Review of a nanobody designed against an LpdD-like protein

The nanobody covered two helical stretches and an adjoining loop on an LpdD-like chaperone-like domain-containing protein from Bacillota. One stretch offered mostly small, nonpolar side chains, while the other mixed glutamates with histidine and leucine. All structures and binding changes described here were computed, and none was measured in the lab.

Target sequence: MSSEFCFACTVLGAPLTARLQPLDGGMRAEIYGGTRPHIGAVSIAGPDGKVSTTQFPAHRDGVVSARWAGALAAAGYRPAVVLAGIHYDHLDRAGIDQVVQATEHLLHQALEALAATS

Starting nanobody: QVQLVESVGGLVQPGDSLRLSCAASGPFFDLYRMAWFRQVPGKEREFVSHISLIGRTNYADSVEGRFTISRDSAKRTVYLQMNTLAPEDTAAYYCAAQLVRKRYPTRPESMDSWGQGTLVTVSS

Predicted starting complex, target first:
């Protein structure tokens, strides 16, 4: 098995964690956190870079998983499989934006670190 | 593919400052390492500076301490602040972009996209 990479930050008082493992040119990734981390969505970018998403009812994690799958594929990791499960109680729009921004920061941090080990 | 357009350069005196900008369009700008190169006629393009996805910078020895690269994700723009300009800084300046996984970030041949170039002249 290739190495697994882990990145984390704190947003709105709770941890947000990303785990990524390169697999023969592809990527397995997970992003989870908040007060109740879970599995809310999975997104898959195929060899052509097209993304499909399965999202469980009452979850919006598919926005994050789809964004990550598309970005990983665009960066050259194909296929890419991304699980997402981030939960916070009673977020307003500003809170949602902060969480999304944090996931973007983690994505860029991960891509840069992965590129440095190649 | 990202497309790049540099600001207008200029004619300045030794010791002056000048700020160049480079506007980027196209998908996935945030996945590109951004760079500046320059070229004196009859010579090869030479590396000036680059900036990573998370803001880590690198500079050619000849400009370190005088030039500062920065990027603004919201405006999809890269900047080169050039201070203490000298006649040897006279060149065409080019903005360039390279996908994060590409190697050799100081080599012109490894860049994915280039701007049209903009002339900076420092009078002697």
């Amino acid at each position: 098995m290739s190495s697994e990479f882990c990145f984390a930050c704190t947003v709105l008082g709770a941890p947000l964690t990303a785990r990524l493992q390169p697999l023969d040119g592809g990527m397995r990734a997970e992003i989870y956190g908040g007060t109740r981390p879970h599995i809310g969505a999975v997104s898959i970018a195929g060899p052509d870079g097209k993304v499909s998403t399965t999202q469980f009812p009452a979850h919006r994690d598919g926005v994050v998983s789809a964004r990550w799958a598309g970005a990983l594929a665009a960066a050259g990791y194909r296929p890419a499989v991304v699980l997402a499960g981030i939960h916070y109680d009673h977020l307003d729009r500003a809170g949602i934006d902060q969480v999304v921004q944090a996931t973007e920061h983690l994505l860029h941090q991960a891509l840069e670190a992965l590129a440095a080990t190649s | 593919q990202v497309q790049l357009v540099e600001s207008v350069g200029g004619l300045v005196q030794p010791g002056d400052s000048l700020r160049l900008s480079c506007a980027a369009s196209g998908p996935f700008f945030d996945l590109y390492r951004m760079a500046w190169f320059r070229q004196v006629p009859g010579k090869e393009r030479e590396f000036v500076s680059h900036i990573s996805l998370i803001g880590r910078t690198n500079y050619a020895d000849s400009v370190e301490g005088r030039f500062t690269i920065s990027r603004d994700s919201a405006k999809r723009t890269v900047y080169l602040q050039m201070n203490t300009l000298a006649p040897e800084d006279t060149a065409a300046y080019y903005c360039a972009a390279q996908l994060v996984r590409k190697r050799y970030p100081t080599r012109p041949e490894s860049m994915d996209s280039w701007g049209q170039g903009t002339l900076v002249t420092v009078s002697s």

Numbering is sequential along each chain. At the start, the binder's CDR1 lay over target G70, A71 and A74 and reached R67 and H108. CDR2 met target H108 and E112, and CDR3 met A75, G76, Y77 and L111. All replacements below were in the binder.

Step 1 made Y104R+P105V at CDR3 positions with no stable target contact. With these applied, predicted binding fell far below that of the starting design. No reliable bound arrangement emerged, perhaps because one or both original residues supported the loop's shape.

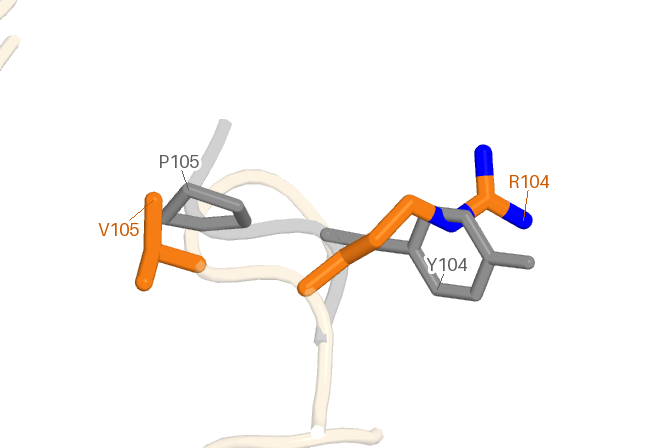
Y104R+P105V, with no target residue near enough to draw; close-ups show old side chains in gray, new ones in orange and target residues in blue. Here and below, any dashes link polar atoms that lie close in one sampled model; a bond that most other predictions lack is treated as absent in the text.

Step 2 tried P108A, also at a CDR3 position without lasting contact. For this variant, predicted affinity stayed about level, and the starting design was kept. Alanine likewise stayed off the target, suggesting that this proline alone mattered little.

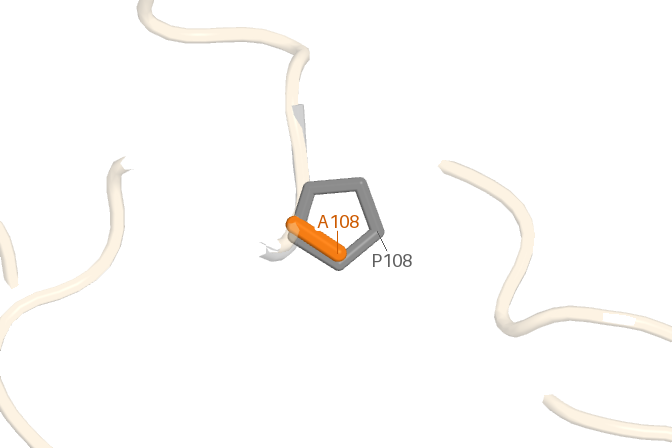
P108A, with no target residue in drawing range.

Step 3 combined D30H+L99P. Binder D30 had formed a salt bridge with target R67 and both hydrogen-bonded and packed with H108, close to the like-charged E104; binder L99 only grazed target A74. A binder carrying both was expected to lose much of its affinity. Its placement became uncertain, possibly through loss of the charge pair or proline's restriction of CDR3.

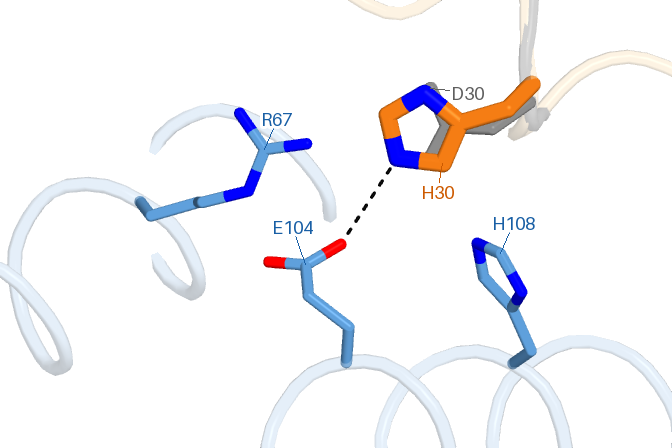
D30H beside target R67, E104 and H108.

Step 4 made L53E+I54L in CDR2. Both original residues had rested against target H108 and made backbone hydrogen bonds to E112. With the pair applied, modelled binding was greatly reduced. No dependable complex resulted. A new carboxylate near target E112 may have been repelled, though leucine's different branching could also have contributed.

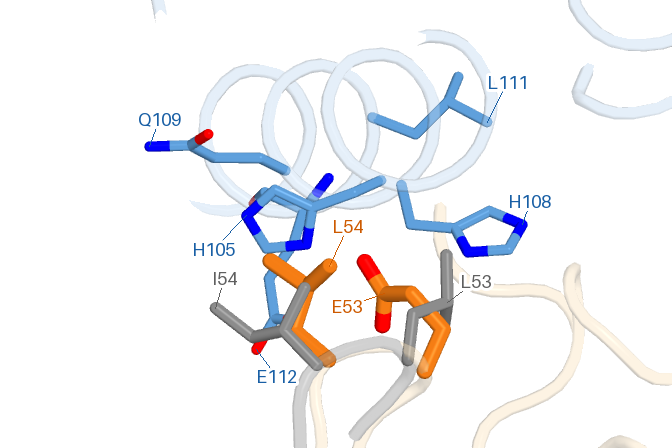
L53E+I54L laid onto the earlier design's pose, with target H105, H108, Q109, L111 and E112.

Step 5 tried I54D+V100I. Binder I54 had lain against target H108 and E112, and binder V100 against target L111. For this variant, computed affinity fell steeply. The new contacts could not be trusted, but an acid beside E112 or extra bulk against L111 were plausible causes.

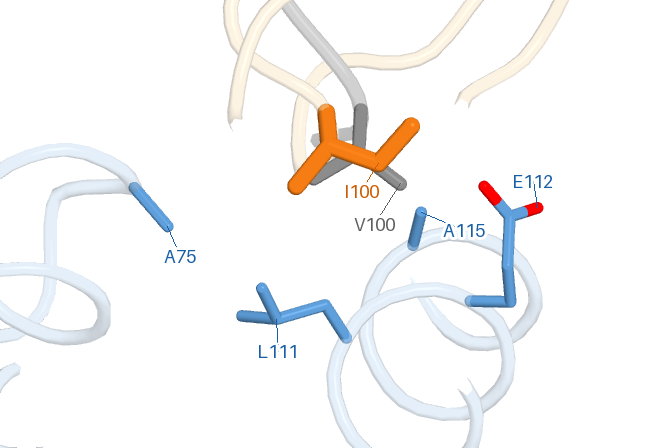
V100I among target A75, L111, E112 and A115.

Step 6 introduced N58T at a CDR2 position with no consistent contact. Carrying it, the binder was predicted to gain affinity, and it became the best design so far. T58 stayed off the target, but contacts around target E112 shifted: binder R33 formed a salt bridge with it and L53 and V100 packed against it, while S52 and I54 lost their hydrogen bonds to it. Threonine, which favors extended backbones, may have helped indirectly by adjusting CDR2.

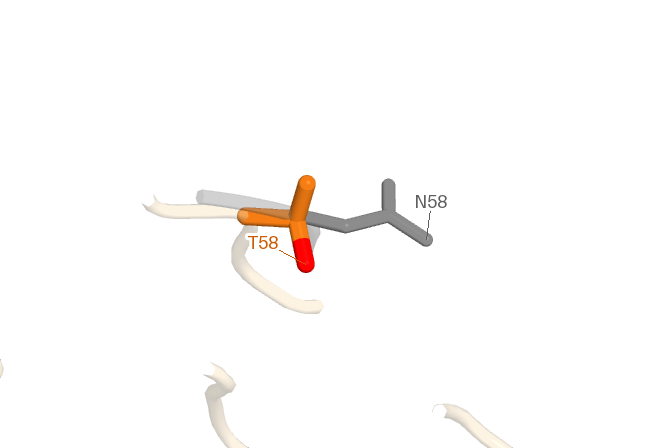
N58T, with no target residue near enough to show.

Step 7 made Y104S on the N58T design, replacing a CDR3 tyrosine that had no steady hold on the target. With it applied, predicted binding was reduced, and it was set aside. S104 found no partner, although binder K102 now touched target S118. The contacts did not explain the decline.

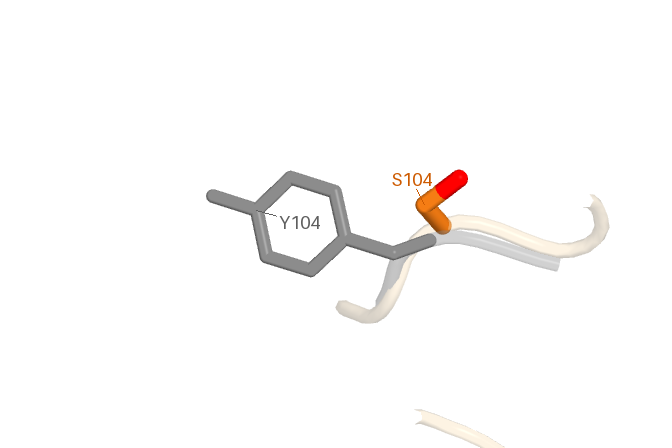
Y104S, with no target residue in drawing range.

Step 8 combined R33Y+L53P. Binder R33, in CDR1, had paired with target E112, and binder L53 had nestled against target H108, L111 and E112. For this variant, expected affinity fell far below that of the best design so far. No convincing pose remained. Tyrosine lacks arginine's charge and proline lacks a backbone hydrogen-bond donor, so either could have loosened the hold on E112.

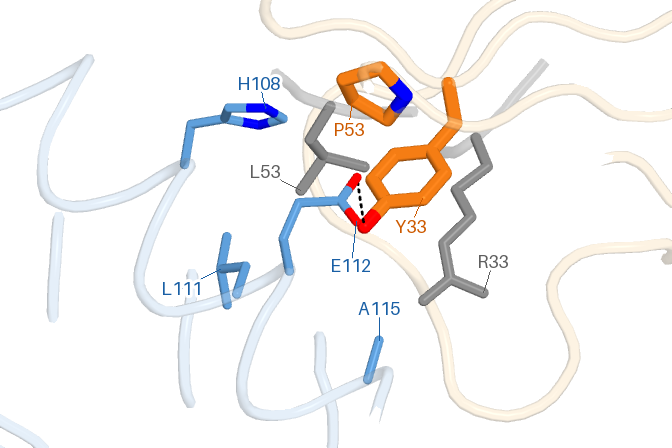
R33Y+L53P with target H108, L111, E112 and A115.

Step 9 tried G55D, at a CDR2 glycine without stable contact. The binder carrying it was predicted to hold about steady in affinity, and it was not adopted. Aspartate made no lasting contact either, so its charge probably lay clear of the target.

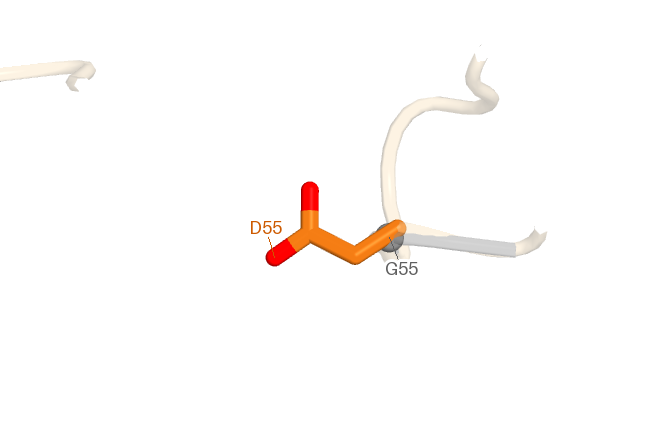
G55D, with no target residue close enough to draw.

Step 10 made D30S+R33D, replacing the binder's salt-bridge partners for target R67 and E112. With both applied, computed binding was sharply reduced. The binder could not be placed reliably, probably because both charge pairs were removed and an acid was put near E112. Their separate costs remained unknown.

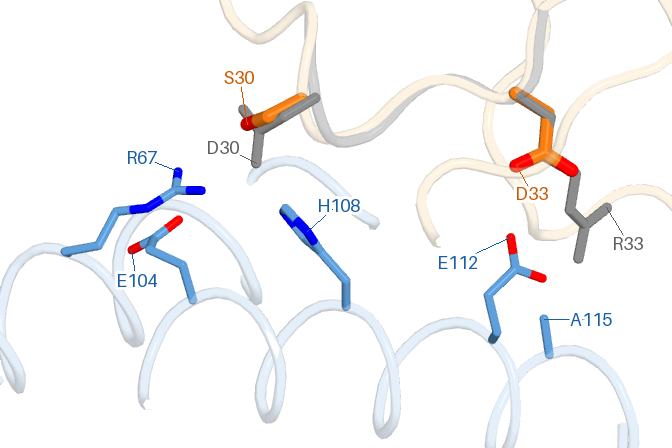
D30S+R33D laid onto the earlier design's pose, with target R67, E104, H108, E112 and A115.

Step 11 combined G55D+R56K, neighbors in CDR2 that had no persistent target contact. For this variant, predicted affinity rose, and both replacements joined N58T in the best design so far. Neither new residue engaged the target, so contacts left the gain unexplained. Since G55D alone had been neutral, R56K or the pairing was the likely source.

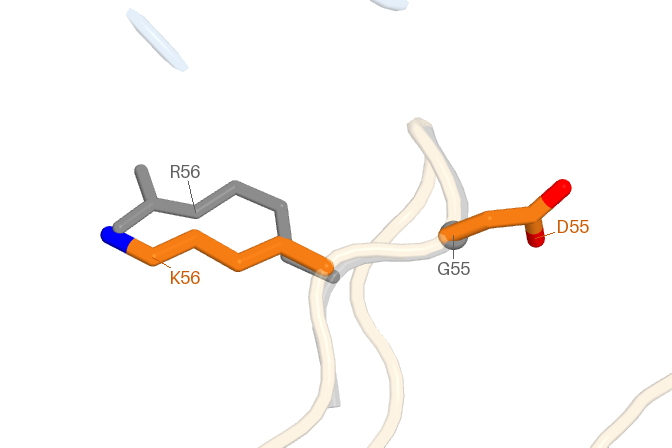
G55D+R56K, with no target residue near enough to show.

Step 12 tried P105T+P108A, exchanging two CDR3 prolines that lacked steady contact. A binder carrying both was expected to bind far more weakly. It had no trustworthy bound pose. P108A alone had been tolerated earlier, and both variants replacing P105 fared badly, hinting that P105 shaped the loop, although it was never changed alone.

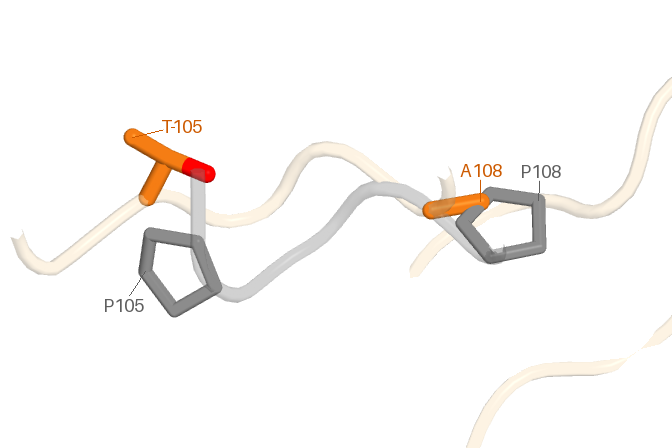
P105T+P108A, with no target residue in drawing range.

Step 13 made F28D in CDR1, where the ring had covered target G70, A71 and A74. With it applied, modelled binding was roughly maintained, and the best design so far kept F28. Aspartate merely brushed A74, suggesting that the ring's packing on this small-residue patch was dispensable.

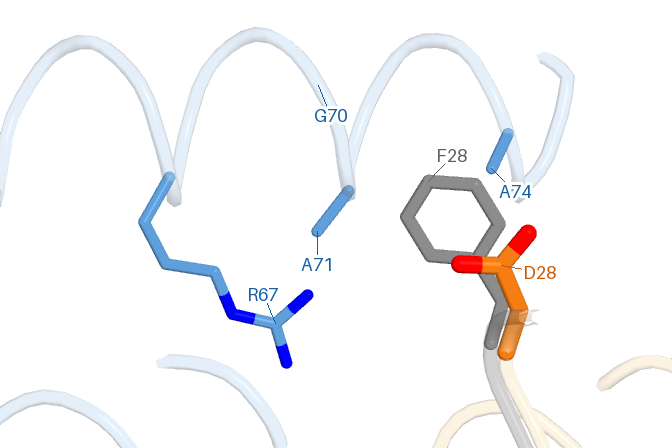
F28D beside target R67, G70, A71 and A74.

Step 14 combined R33K+L99A. Binder R33 had held its salt bridge to target E112, and binder L99 by now rested on target A75. For this variant, predicted affinity dropped greatly. Neither new side chain kept a stable contact. Target E112 lost its packing with binder L53 and V100 and regained hydrogen bonds with S52 and I54, while binder L31 reached target L111. This largely reversed the shift in step 6. Lysine may have lacked arginine's reach and geometry, though the lost leucine could also have mattered.

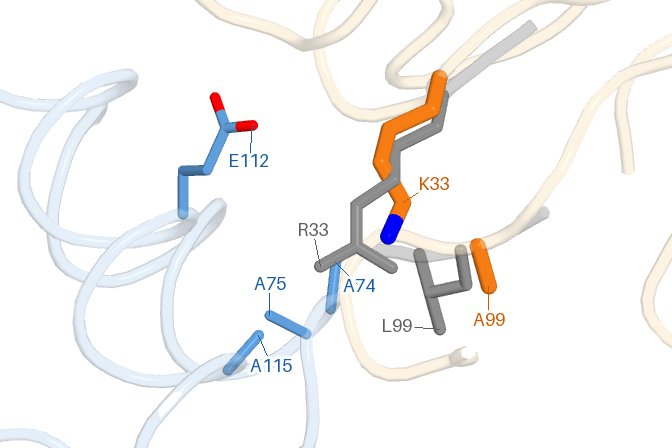
R33K+L99A with target A74, A75, E112 and A115.

Step 15 tried F28P+D30G, removing the ring over target G70, A71 and A74 and the acid that engaged R67 and H108. Carrying these, the binder was predicted to suffer a large loss of affinity. Its position was unresolved. Because F28D had been tolerated, losing D30 or altering the CDR1 backbone seemed likelier causes than losing the ring.

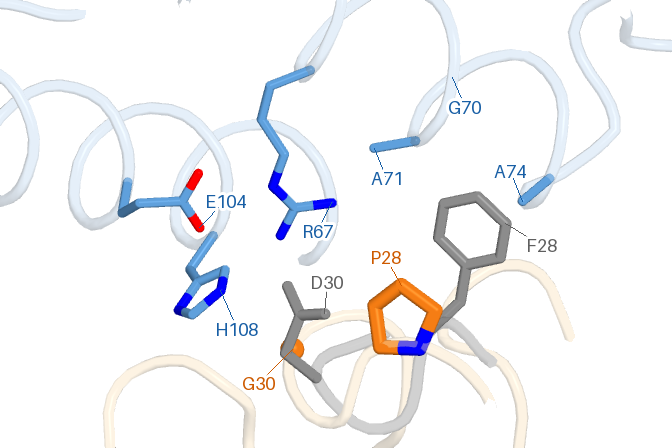
F28P+D30G with target R67, G70, A71, A74, E104 and H108.

Step 16 applied P108A to the best design so far, where that proline still had no stable contact. With it in place, computed binding was about the same, and proline was retained. Alanine again found no partner, strengthening the suspicion that P105T was involved in the loss at step 12.

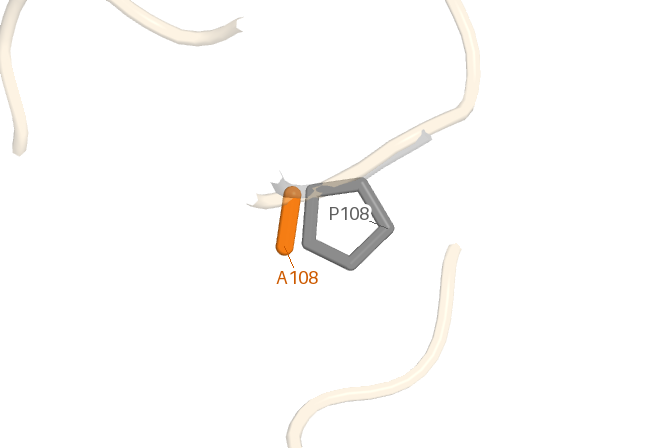
P108A, with no target residue close enough to draw.

Step 17 combined F29Y+Y104S, in CDR1 and CDR3, where neither original residue consistently touched the target. For this variant, predicted affinity rose, and it became the best design so far. The new side chains stayed off the target, but binder R103 gained a hydrogen bond to the backbone of target S118, perhaps through a shift in CDR3. Y104S alone had hurt an earlier design, so the gain could have reflected F29Y, the pairing or the changed background.

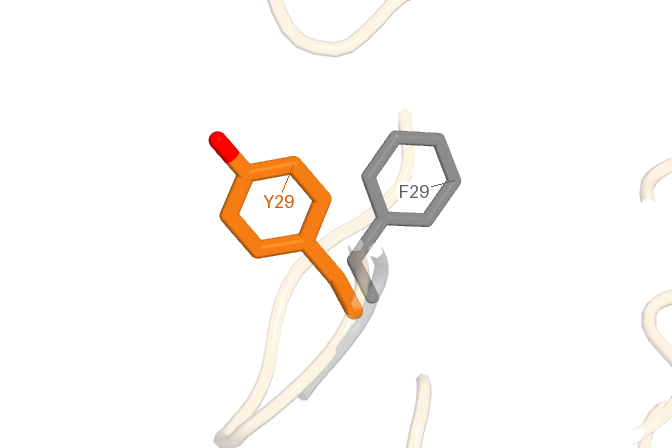
F29Y, with no target residue near enough to show.

Step 18 made D30E+R101K. Binder D30 had engaged target R67 and H108, while binder R101 lay along target A75, G76 and Y77 and hydrogen-bonded to the G76 backbone. A binder carrying both was expected to have far lower affinity, and the pair was dropped. E30 kept the R67 salt bridge but lost H108, and K101 only skimmed target A75 and A115. Binder R103 lost its bond to target S118, which binder K102 now touched. Preserving charge was apparently insufficient without the original shape at one or both positions.

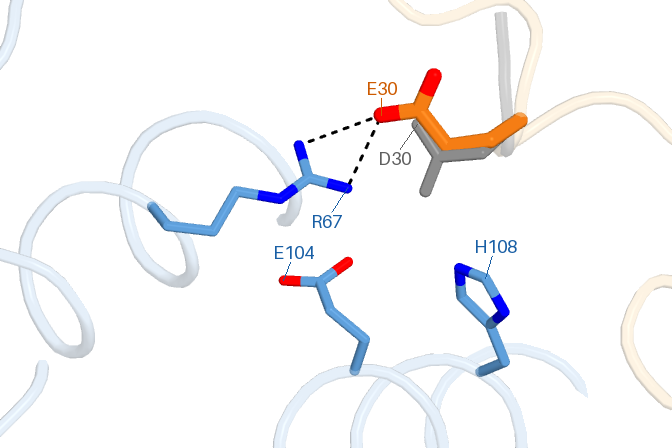
D30E beside target R67, E104 and H108.

The best design overall came from step 17 and carried F29Y+G55D+R56K+N58T+Y104S. It was predicted to bind far better than the start, with a confidently modelled interface.

Final nanobody: QVQLVESVGGLVQPGDSLRLSCAASGPFYDLYRMAWFRQVPGKEREFVSHISLIDKTTYADSVEGRFTISRDSAKRTVYLQMNTLAPEDTAAYYCAAQLVRKRSPTRPESMDSWGQGTLVTVSS

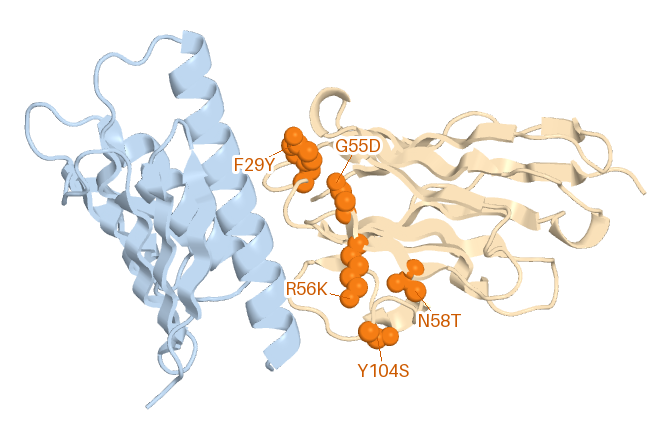
The final complex, with the target pale blue, the binder pale orange and side chains differing from the start as orange spheres.

The predictions favored a binder with aspartate at 30, spanning target R67 and H108, and arginine at 33, paired with target E112. They favored nonpolar side chains at binder 53, 54 and 100 around target H108, L111 and E112, leucine at 99 against target A75, and arginines at 101 and 103 reaching the backbones of target G76 and S118. These preferences rested on contacts and paired replacements, so individual contributions remained uncertain. The ring at binder 28 appeared optional.

Every predicted gain came from positions without steady target contact, which made residues around the interface the most promising ones to vary. The predictions argued against acids at binder 53 or 54, new prolines in the contacting loops, replacing P105, and assuming that a side chain of the same charge could stand in for D30, R33 or R101.